Substitutions in a nanobody directed at a Salinimicrobium LTXXQ motif family protein

The site on this target, an LTXXQ motif family protein from Salinimicrobium, posed a problem of mixed chemistry. Its largely helical surface set leucines among a histidine, glutamates and lysines, so a binder had to cover nonpolar side chains while leaving polar groups a partner or access to water. All structures were computed, and each substitution's effect was judged from a prediction rather than measured.

Target sequence: MVTINKTYKLLLLISIAFLTSAITYSQTRTQPEASQELQEAAKEQVEYWENELSLTAKQSLLMEHKIIEFVFKKDNVIQSNLDKKEKSRQLLELKELENRDMRDILTKPQFDRYLMLQEQKIQQQNTDN

Starting nanobody: DVQLVESGGGLVQAGGSLRLSCAASGFTSGYDILYWGRQAPGKGREWVSGILVSTGSTAYASSVKGRFTISRDNAKNTLYLQMNNLKPEDTALYYCAKYDTHDWSKEYWGQGTQVTVSS

Predicted starting complex, target first:
């Protein structure tokens, strides 16, 4: 429970911490700059995808951008005043939009593998709970 | 509107250096990706180097890695490309570009600046 898969839980904790910081910053501007923690987490995720998908330099940069963009979009939904049912619906919609954007960045074989590996991560999260 | 204006091109001998500039207006800091592309005579466009504005992360095409350096001056909203150890194969029209924040099928381009590398 406490320390299994620290890298995975660190990435989740970083997303939560950025959600809090992003809310405060966002209320003073239209959209905040990514904090250092979000930048580091995004780079770690991109390194994972580089290794798994053999990304080009261009694809890596575009994917980093999208990872950061969707962290902020998800945070806006989570911190909203919407009820739990509507939050779940909107988070599912954001996942679909994120996958569509990744499809535009990736080749067909890379995208098919991306989806497969995303499903494996979800299964791992469920077994760790 | 987004406007991109390149400068700093010219004629240089092989082995030489040039620094290109791209003055950008109409973007804010944040999620924009800025990049340099080039188009040699009779060839398609080639992606050369990009920078993610929000993180400062950079990426380079293999043909220029180690010789070219992309950077950005946030205060001046200016994108740079330092080109060292230039080769005749680097001869091209160089342009800066960005993707549209909301529709990645749309790109905004500058008019370009000519770089010619003589033997």
């Amino acid at each position: 429970m406490v320390t299994i898969n620290k890298t995975y839980k660190l990435l989740l904790l970083i997303s939560i911490a950025f959600l809090t910081s992003a809310i405060t910053y966002s209320q003073t501007r239209t959209q905040p700059e990514a904090s250092q923690e979000l930048q580091e987490a995004a780079k770690e995720q991109v390194e994972y995808w580089e290794n798994e998908l053999s990304l080009t330099a261009k694809q890596s940069l575009l994917m980093e951008h999208k990872i950061i963009e969707f962290v902020f979009k998800k945070d806006n939904v989570i911190q909203s005043n919407l009820d739990k049912k509507e939050k779940s619906r909107q988070l599912l919609e954001l996942k679909e939009l994120e996958n569509r954007d990744m499809r535009d960045i990736l080749t067909k074989p890379q995208f098919d593998r991306y989806l497969m590996l995303q499903e494996q991560k979800i299964q791992q999260q469920n077994t760790d709970n | 509107d987004v406007q991109l204006v390149e400068s700093g091109g010219g004629l240089v001998q092989a082995g030489g250096s040039l620094r290109l500039s791209c003055a950008a207006s109409g973007f804010t800091s944040g999620y924009d990706i800025l990049y340099w592309g080039r188009q040699a005579p009779g060839k398609g466009r080639e992606w050369v180097s990009g920078i993610l504005v929000s993180t400062g992360s950079t990426a380079y095409a293999s043909s220029v890695k180690g010789r070219f350096t992309i950077s950005r001056d946030n205060a001046k909203n200016t994108l740079y490309l330092q080109m060292n150890n230039l080769k005749p194969e680097d001869t091209a029209l160089y342009y800066c570009a960005k993707y549209d924040t909301h529709d990645w099928s749309k790109e905004y381009w500058g008019q370009g600046t000519q770089v010619t590398v003589s033997s």

Residues are numbered sequentially along each chain, not by an antibody scheme. Initially, binder I33, W47, L52 and A59 surrounded target L61, while binder I33, Y99 and W104 covered target L62. Binder T55 and S57 hydrogen-bonded to target E64, and binder Y31 made a backbone hydrogen bond with target H65.

Trial 1. Substituting I to T at position 33, in CDR1, left predicted binding essentially unchanged. Isoleucine had rested against target L61, L62 and H65, whereas the smaller threonine only grazed the last two. Binder T55 also lost its hydrogen bond to target E64. The contacts did not explain this tolerance, and the start remained the running best.

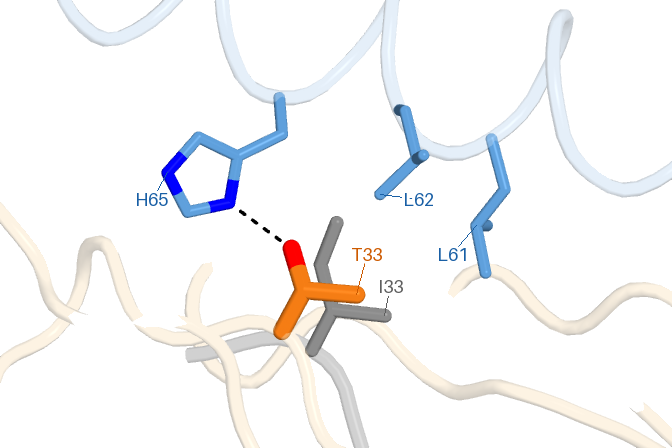
I to T at position 33, with the old side chain gray, the new one orange, and target L61, L62 and H65 blue. These views use one predicted model apiece and draw its polar contacts as dashes; the discussion ignores those that don't recur across predictions.

Trial 2. S to F at position 57, in CDR2, was predicted to impair binding severely. Serine had hydrogen-bonded to target E64, and the variant could not be placed reliably. A phenyl ring cannot replace that bond and may also have crowded the site.

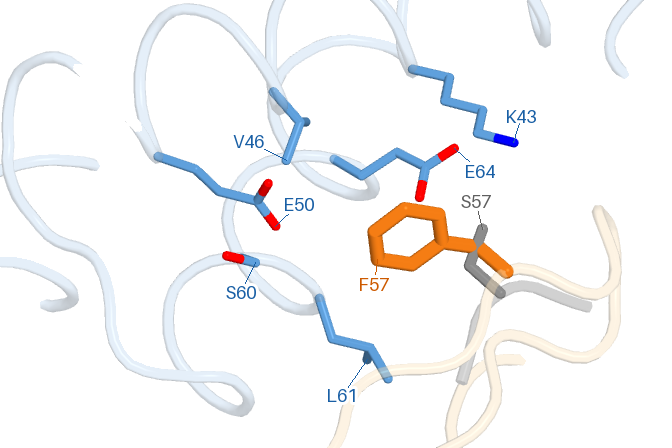
S to F at position 57, with target S60, L61 and E64.

Trial 3. With G to Y at position 50, in CDR2, predicted affinity fell sharply. Glycine had just reached target L61, and the variant's position was uncertain. There was probably no room for a ring so close to that leucine.

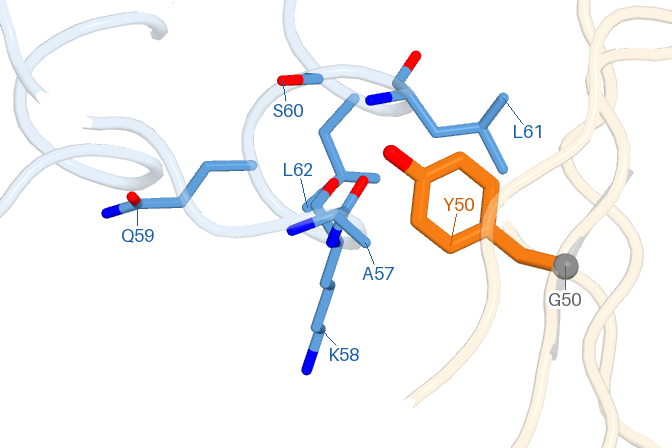
G to Y at position 50, laid onto the earlier pose, with target K58, L61 and L62.

Trial 4. W to Y at position 104, in CDR3, made little difference to predicted binding and was not retained. Tyrosine kept tryptophan's contacts with target L62, H65 and K66 but missed I105, and CDR1 lost some packing. A single aromatic ring apparently sufficed.

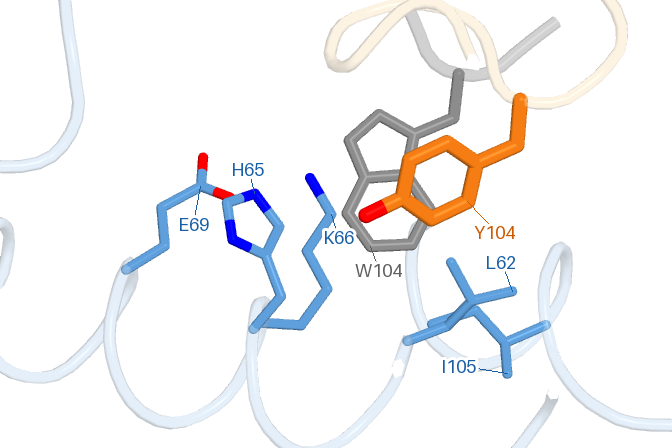
W to Y at position 104, with target L62, H65, K66 and I105.

Trial 5. Y to L at position 31 and D to H at position 32, both in CDR1, together left predicted affinity about level. Leucine gave up tyrosine's contacts with target H65, I68 and F72, while histidine settled against target H65, which aspartate had only brushed. Gain may have offset loss, and neither substitution was kept.

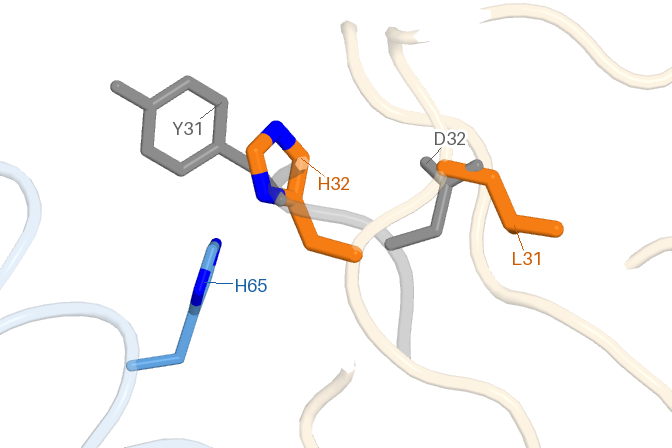
Y to L at position 31 and D to H at position 32, with target H65 and the old binder laid onto the new pose.

Trial 6. After Y to H at position 31, predicted binding was about the same, and the running best stood. The backbone hydrogen bond with target H65 survived, but packing against target H65, I68 and F72 disappeared, suggesting that the tyrosine ring offered little net benefit.

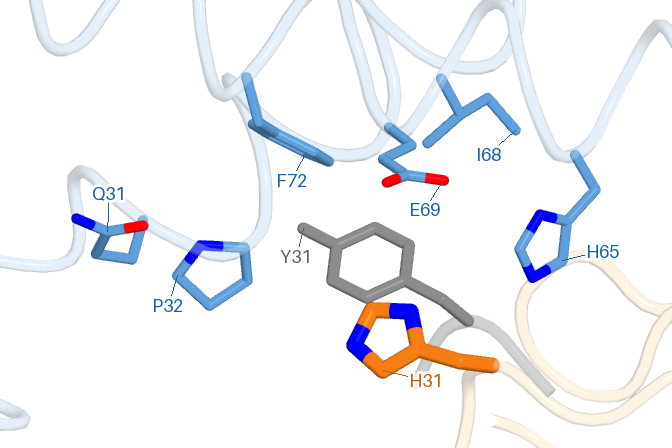
Y to H at position 31, with target H65, I68 and F72.

Trial 7. A to L at position 59, in CDR2, was expected to give a much weaker binder. Alanine's methyl group had fitted against target A57 and L61, and no dependable complex emerged with leucine. Although those neighbours were nonpolar, the space seemed too shallow for it.

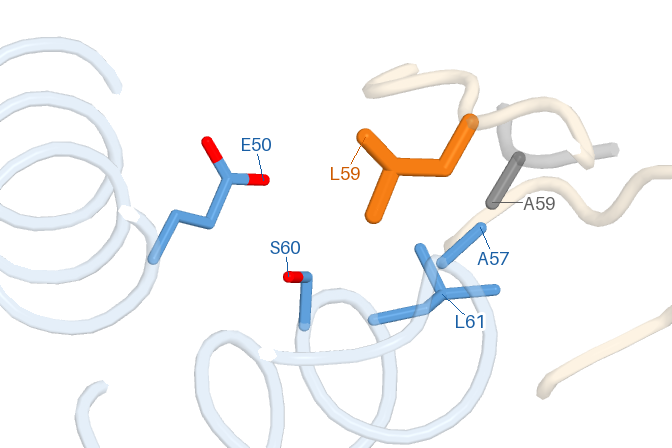
A to L at position 59, with target A57, S60 and L61.

Trial 8. A to I at position 59 was predicted to diminish binding greatly. Alanine's fit against target A57 and L61 again gave way to an uncertain placement. Isoleucine and leucine branch differently, so their shared bulk was the likelier cause.

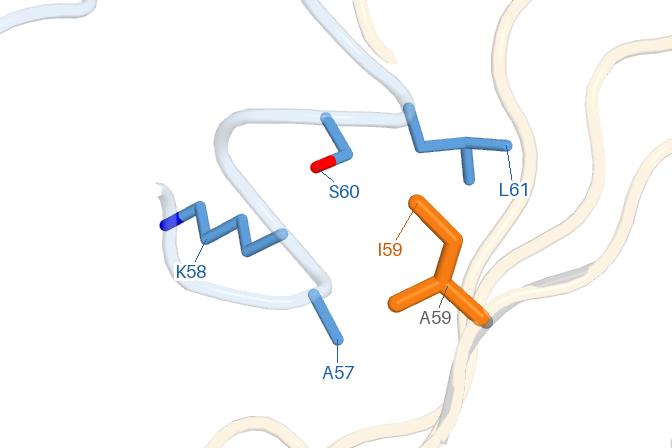
A to I at position 59, laid onto the earlier pose, with target A57 and L61.

Trial 9. L to W at position 52, in CDR2, reduced predicted binding markedly. Leucine had lain across target L61, E64 and H65. Tryptophan's contacts could not be assigned with confidence, but its rigid double ring may have been too large.

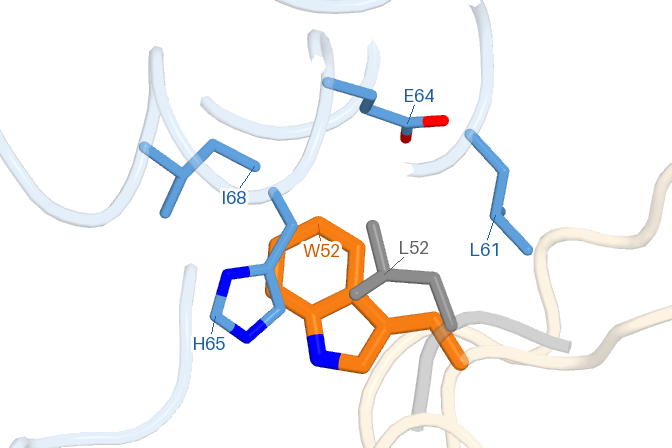
L to W at position 52, with target L61, E64, H65 and I68.

Trial 10. With L to V at position 52, predicted affinity fell, though less steeply than with tryptophan. This complex was also uncertain. The shorter valine perhaps could not span target L61, E64 and H65 as leucine had.

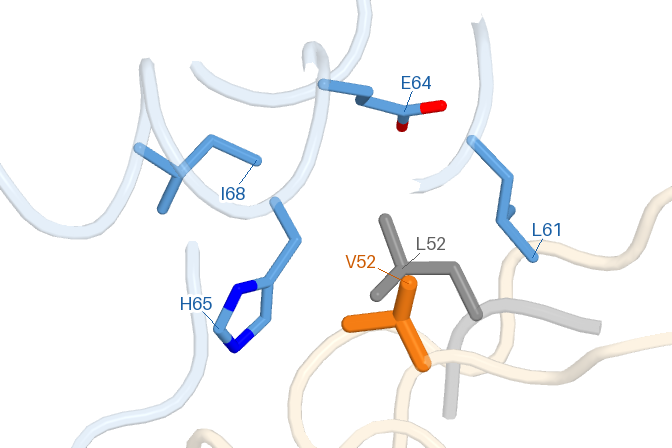
L to V at position 52, with target L61, E64, H65 and I68.

Trial 11. T to S at position 58, in CDR2, had no clear effect on predicted binding and was not kept. Threonine had only skimmed target L61 and serine made no lasting contact, so the lost methyl group appeared dispensable.

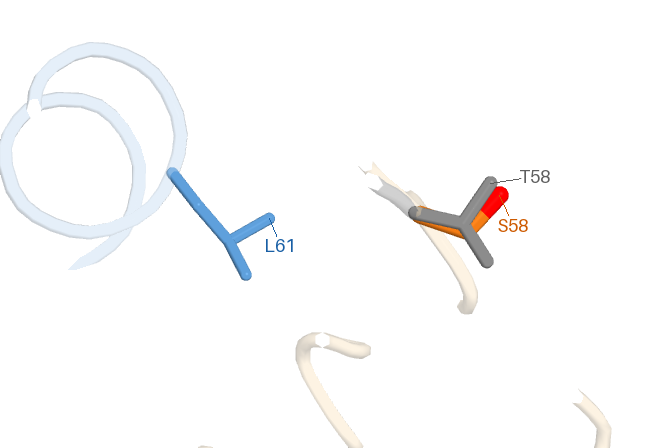
T to S at position 58, with target L61.

Trial 12. S to Y at position 57 was predicted to impair binding heavily. No trustworthy arrangement emerged. Tyrosine has a hydroxyl, but probably held it too far out, on too bulky a ring, to reproduce serine's bond to target E64.

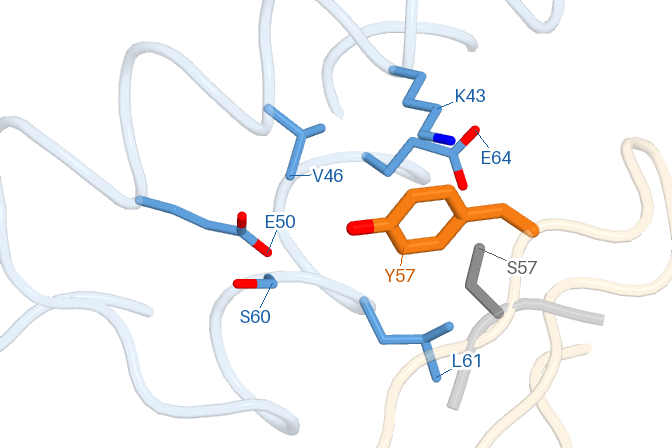
S to Y at position 57, with target S60, L61 and E64.

Trial 13. Y to D at position 31 was predicted to improve binding, and the variant became the running best. Aspartate kept none of tyrosine's steady contacts, but neighbouring binder D32 now lay against target H65 and hydrogen-bonded to it. Binder I33 lost its packing with target L61, and binder Y99 its bond to target K58. Since leucine and histidine had shed tyrosine's packing without benefit, the gain may have come from a loop adjustment that offered target H65 a carboxylate partner.

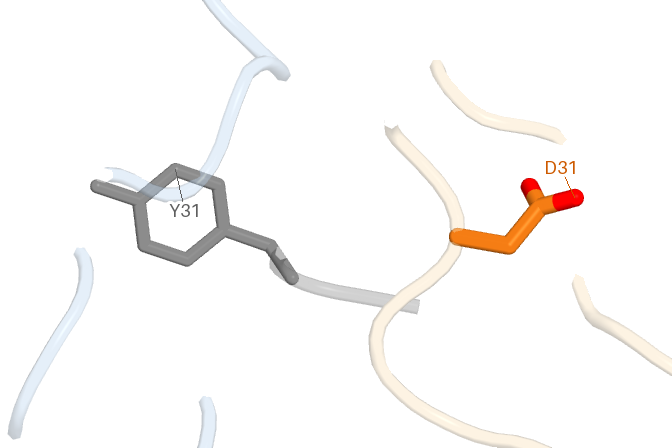
Y to D at position 31, with the old binder laid onto the new pose and no target residue near enough to draw.

Trial 14. L to Y at position 52, made on the D31 design, lowered predicted affinity and was set aside. Like leucine, tyrosine met target L61, E64 and H65. Binder D31 gained a backbone bond with target H65 and binder I33 regained target L61, but binder D32 lost its hold on target H65, possibly the costlier change.

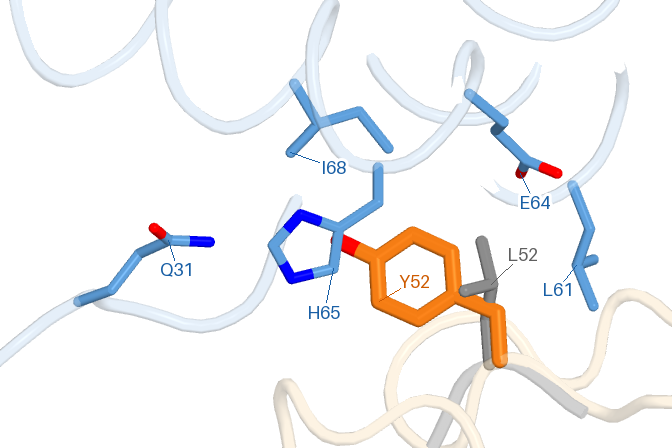
L to Y at position 52, with target L61, E64, H65 and I68.

Trial 15. A to G at position 59 was predicted to boost binding and joined D31 in the running best. Glycine made only glancing contact with target A57 and L61, where alanine had packed, and the nanobody shifted on the target. Removing the methyl group plausibly allowed better seating, consistent with the predicted cost of larger residues here.

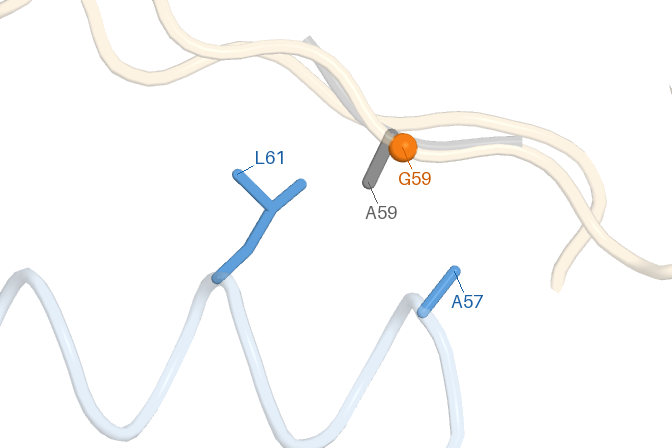
A to G at position 59, with target A57 and L61.

Trial 16. S to T at position 29, in CDR1, was expected to yield a weaker binder than the running best. Serine had lightly touched target T30, Q31 and P32, whereas threonine held no stable contact. Binder D31 replaced D32 as the hydrogen-bond partner of target H65, and binder L52 lost its packing against target L61, suggesting that the added branch acted indirectly through the loop.

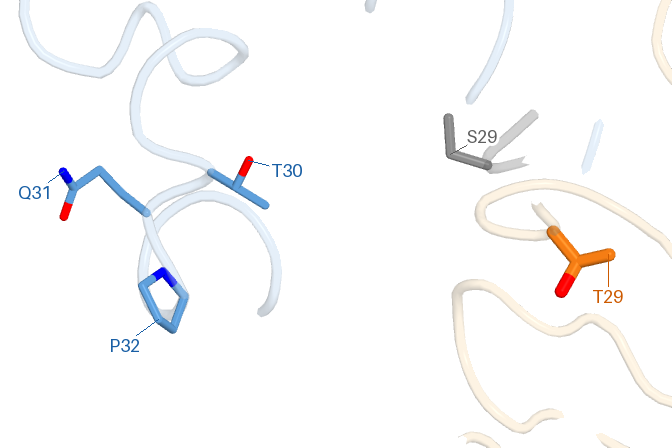
S to T at position 29, with target T30, Q31 and P32.

Trial 17. After G to L at position 50, predicted binding was greatly reduced. Glycine had sat at the edge of target L61, and the variant had no well-defined placement. As with tyrosine, crowding was the probable cause.

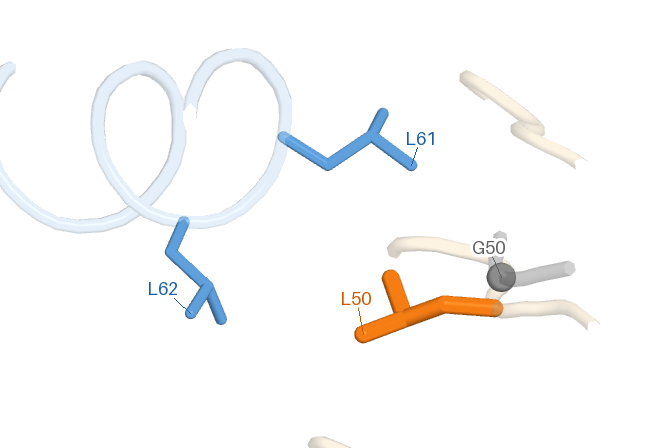
G to L at position 50, with target L61 and L62.

Trial 18. With L to Y at position 52 and W to F at position 104 together, predicted affinity rose, and both were kept. Tyrosine added target I68 to leucine's contacts, and phenylalanine reached target I105, which tryptophan no longer did in the running best. Binder D31 and T101 formed backbone bonds with target H65 as binder D32 released it, and binder I33 regained target L61. Broader nonpolar coverage may have helped, but neither substitution could take the credit alone: tyrosine had been unfavorable before G59 was present, and phenylalanine was never tried separately.

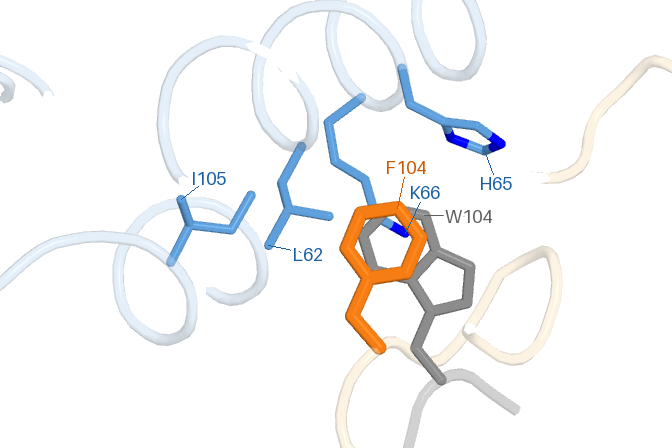
W to F at position 104, with target L62, H65, K66 and I105.

The best design overall thus carried D31, Y52, G59 and F104. Its interface was modelled with confidence, and it was expected to be a far stronger binder than the start.

Final nanobody: DVQLVESGGGLVQAGGSLRLSCAASGFTSGDDILYWGRQAPGKGREWVSGIYVSTGSTGYASSVKGRFTISRDNAKNTLYLQMNNLKPEDTALYYCAKYDTHDFSKEYWGQGTQVTVSS

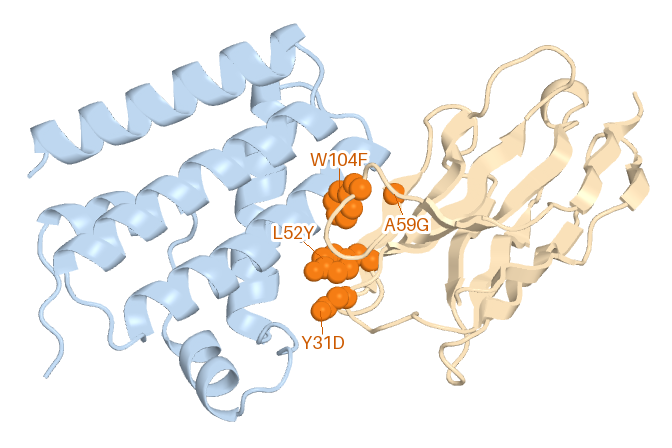
The final complex, with the target pale blue, the binder pale orange and the side chains that differ from the start as orange spheres.

The predictions favored a binder that covered target L61, L62 and H65 with nonpolar and aromatic side chains, finally supplied by binder I33, W47, Y52, Y99 and F104. Polar partners bordered this patch: binder T55 and S57 for target E64, binder H102 for target K66 and E69, and backbone bonds from binder D31 and T101 for target H65. On the binder, position 31 did best with aspartate, position 104 accepted a single ring, and position 52 preferred leucine except when tyrosine accompanied G59 and F104. Above all, the predictions favored keeping CDR2 small where it approached the helix, with glycine at positions 50 and 59 and serine at 57, and avoiding bulky residues at those three positions and tryptophan or valine at 52.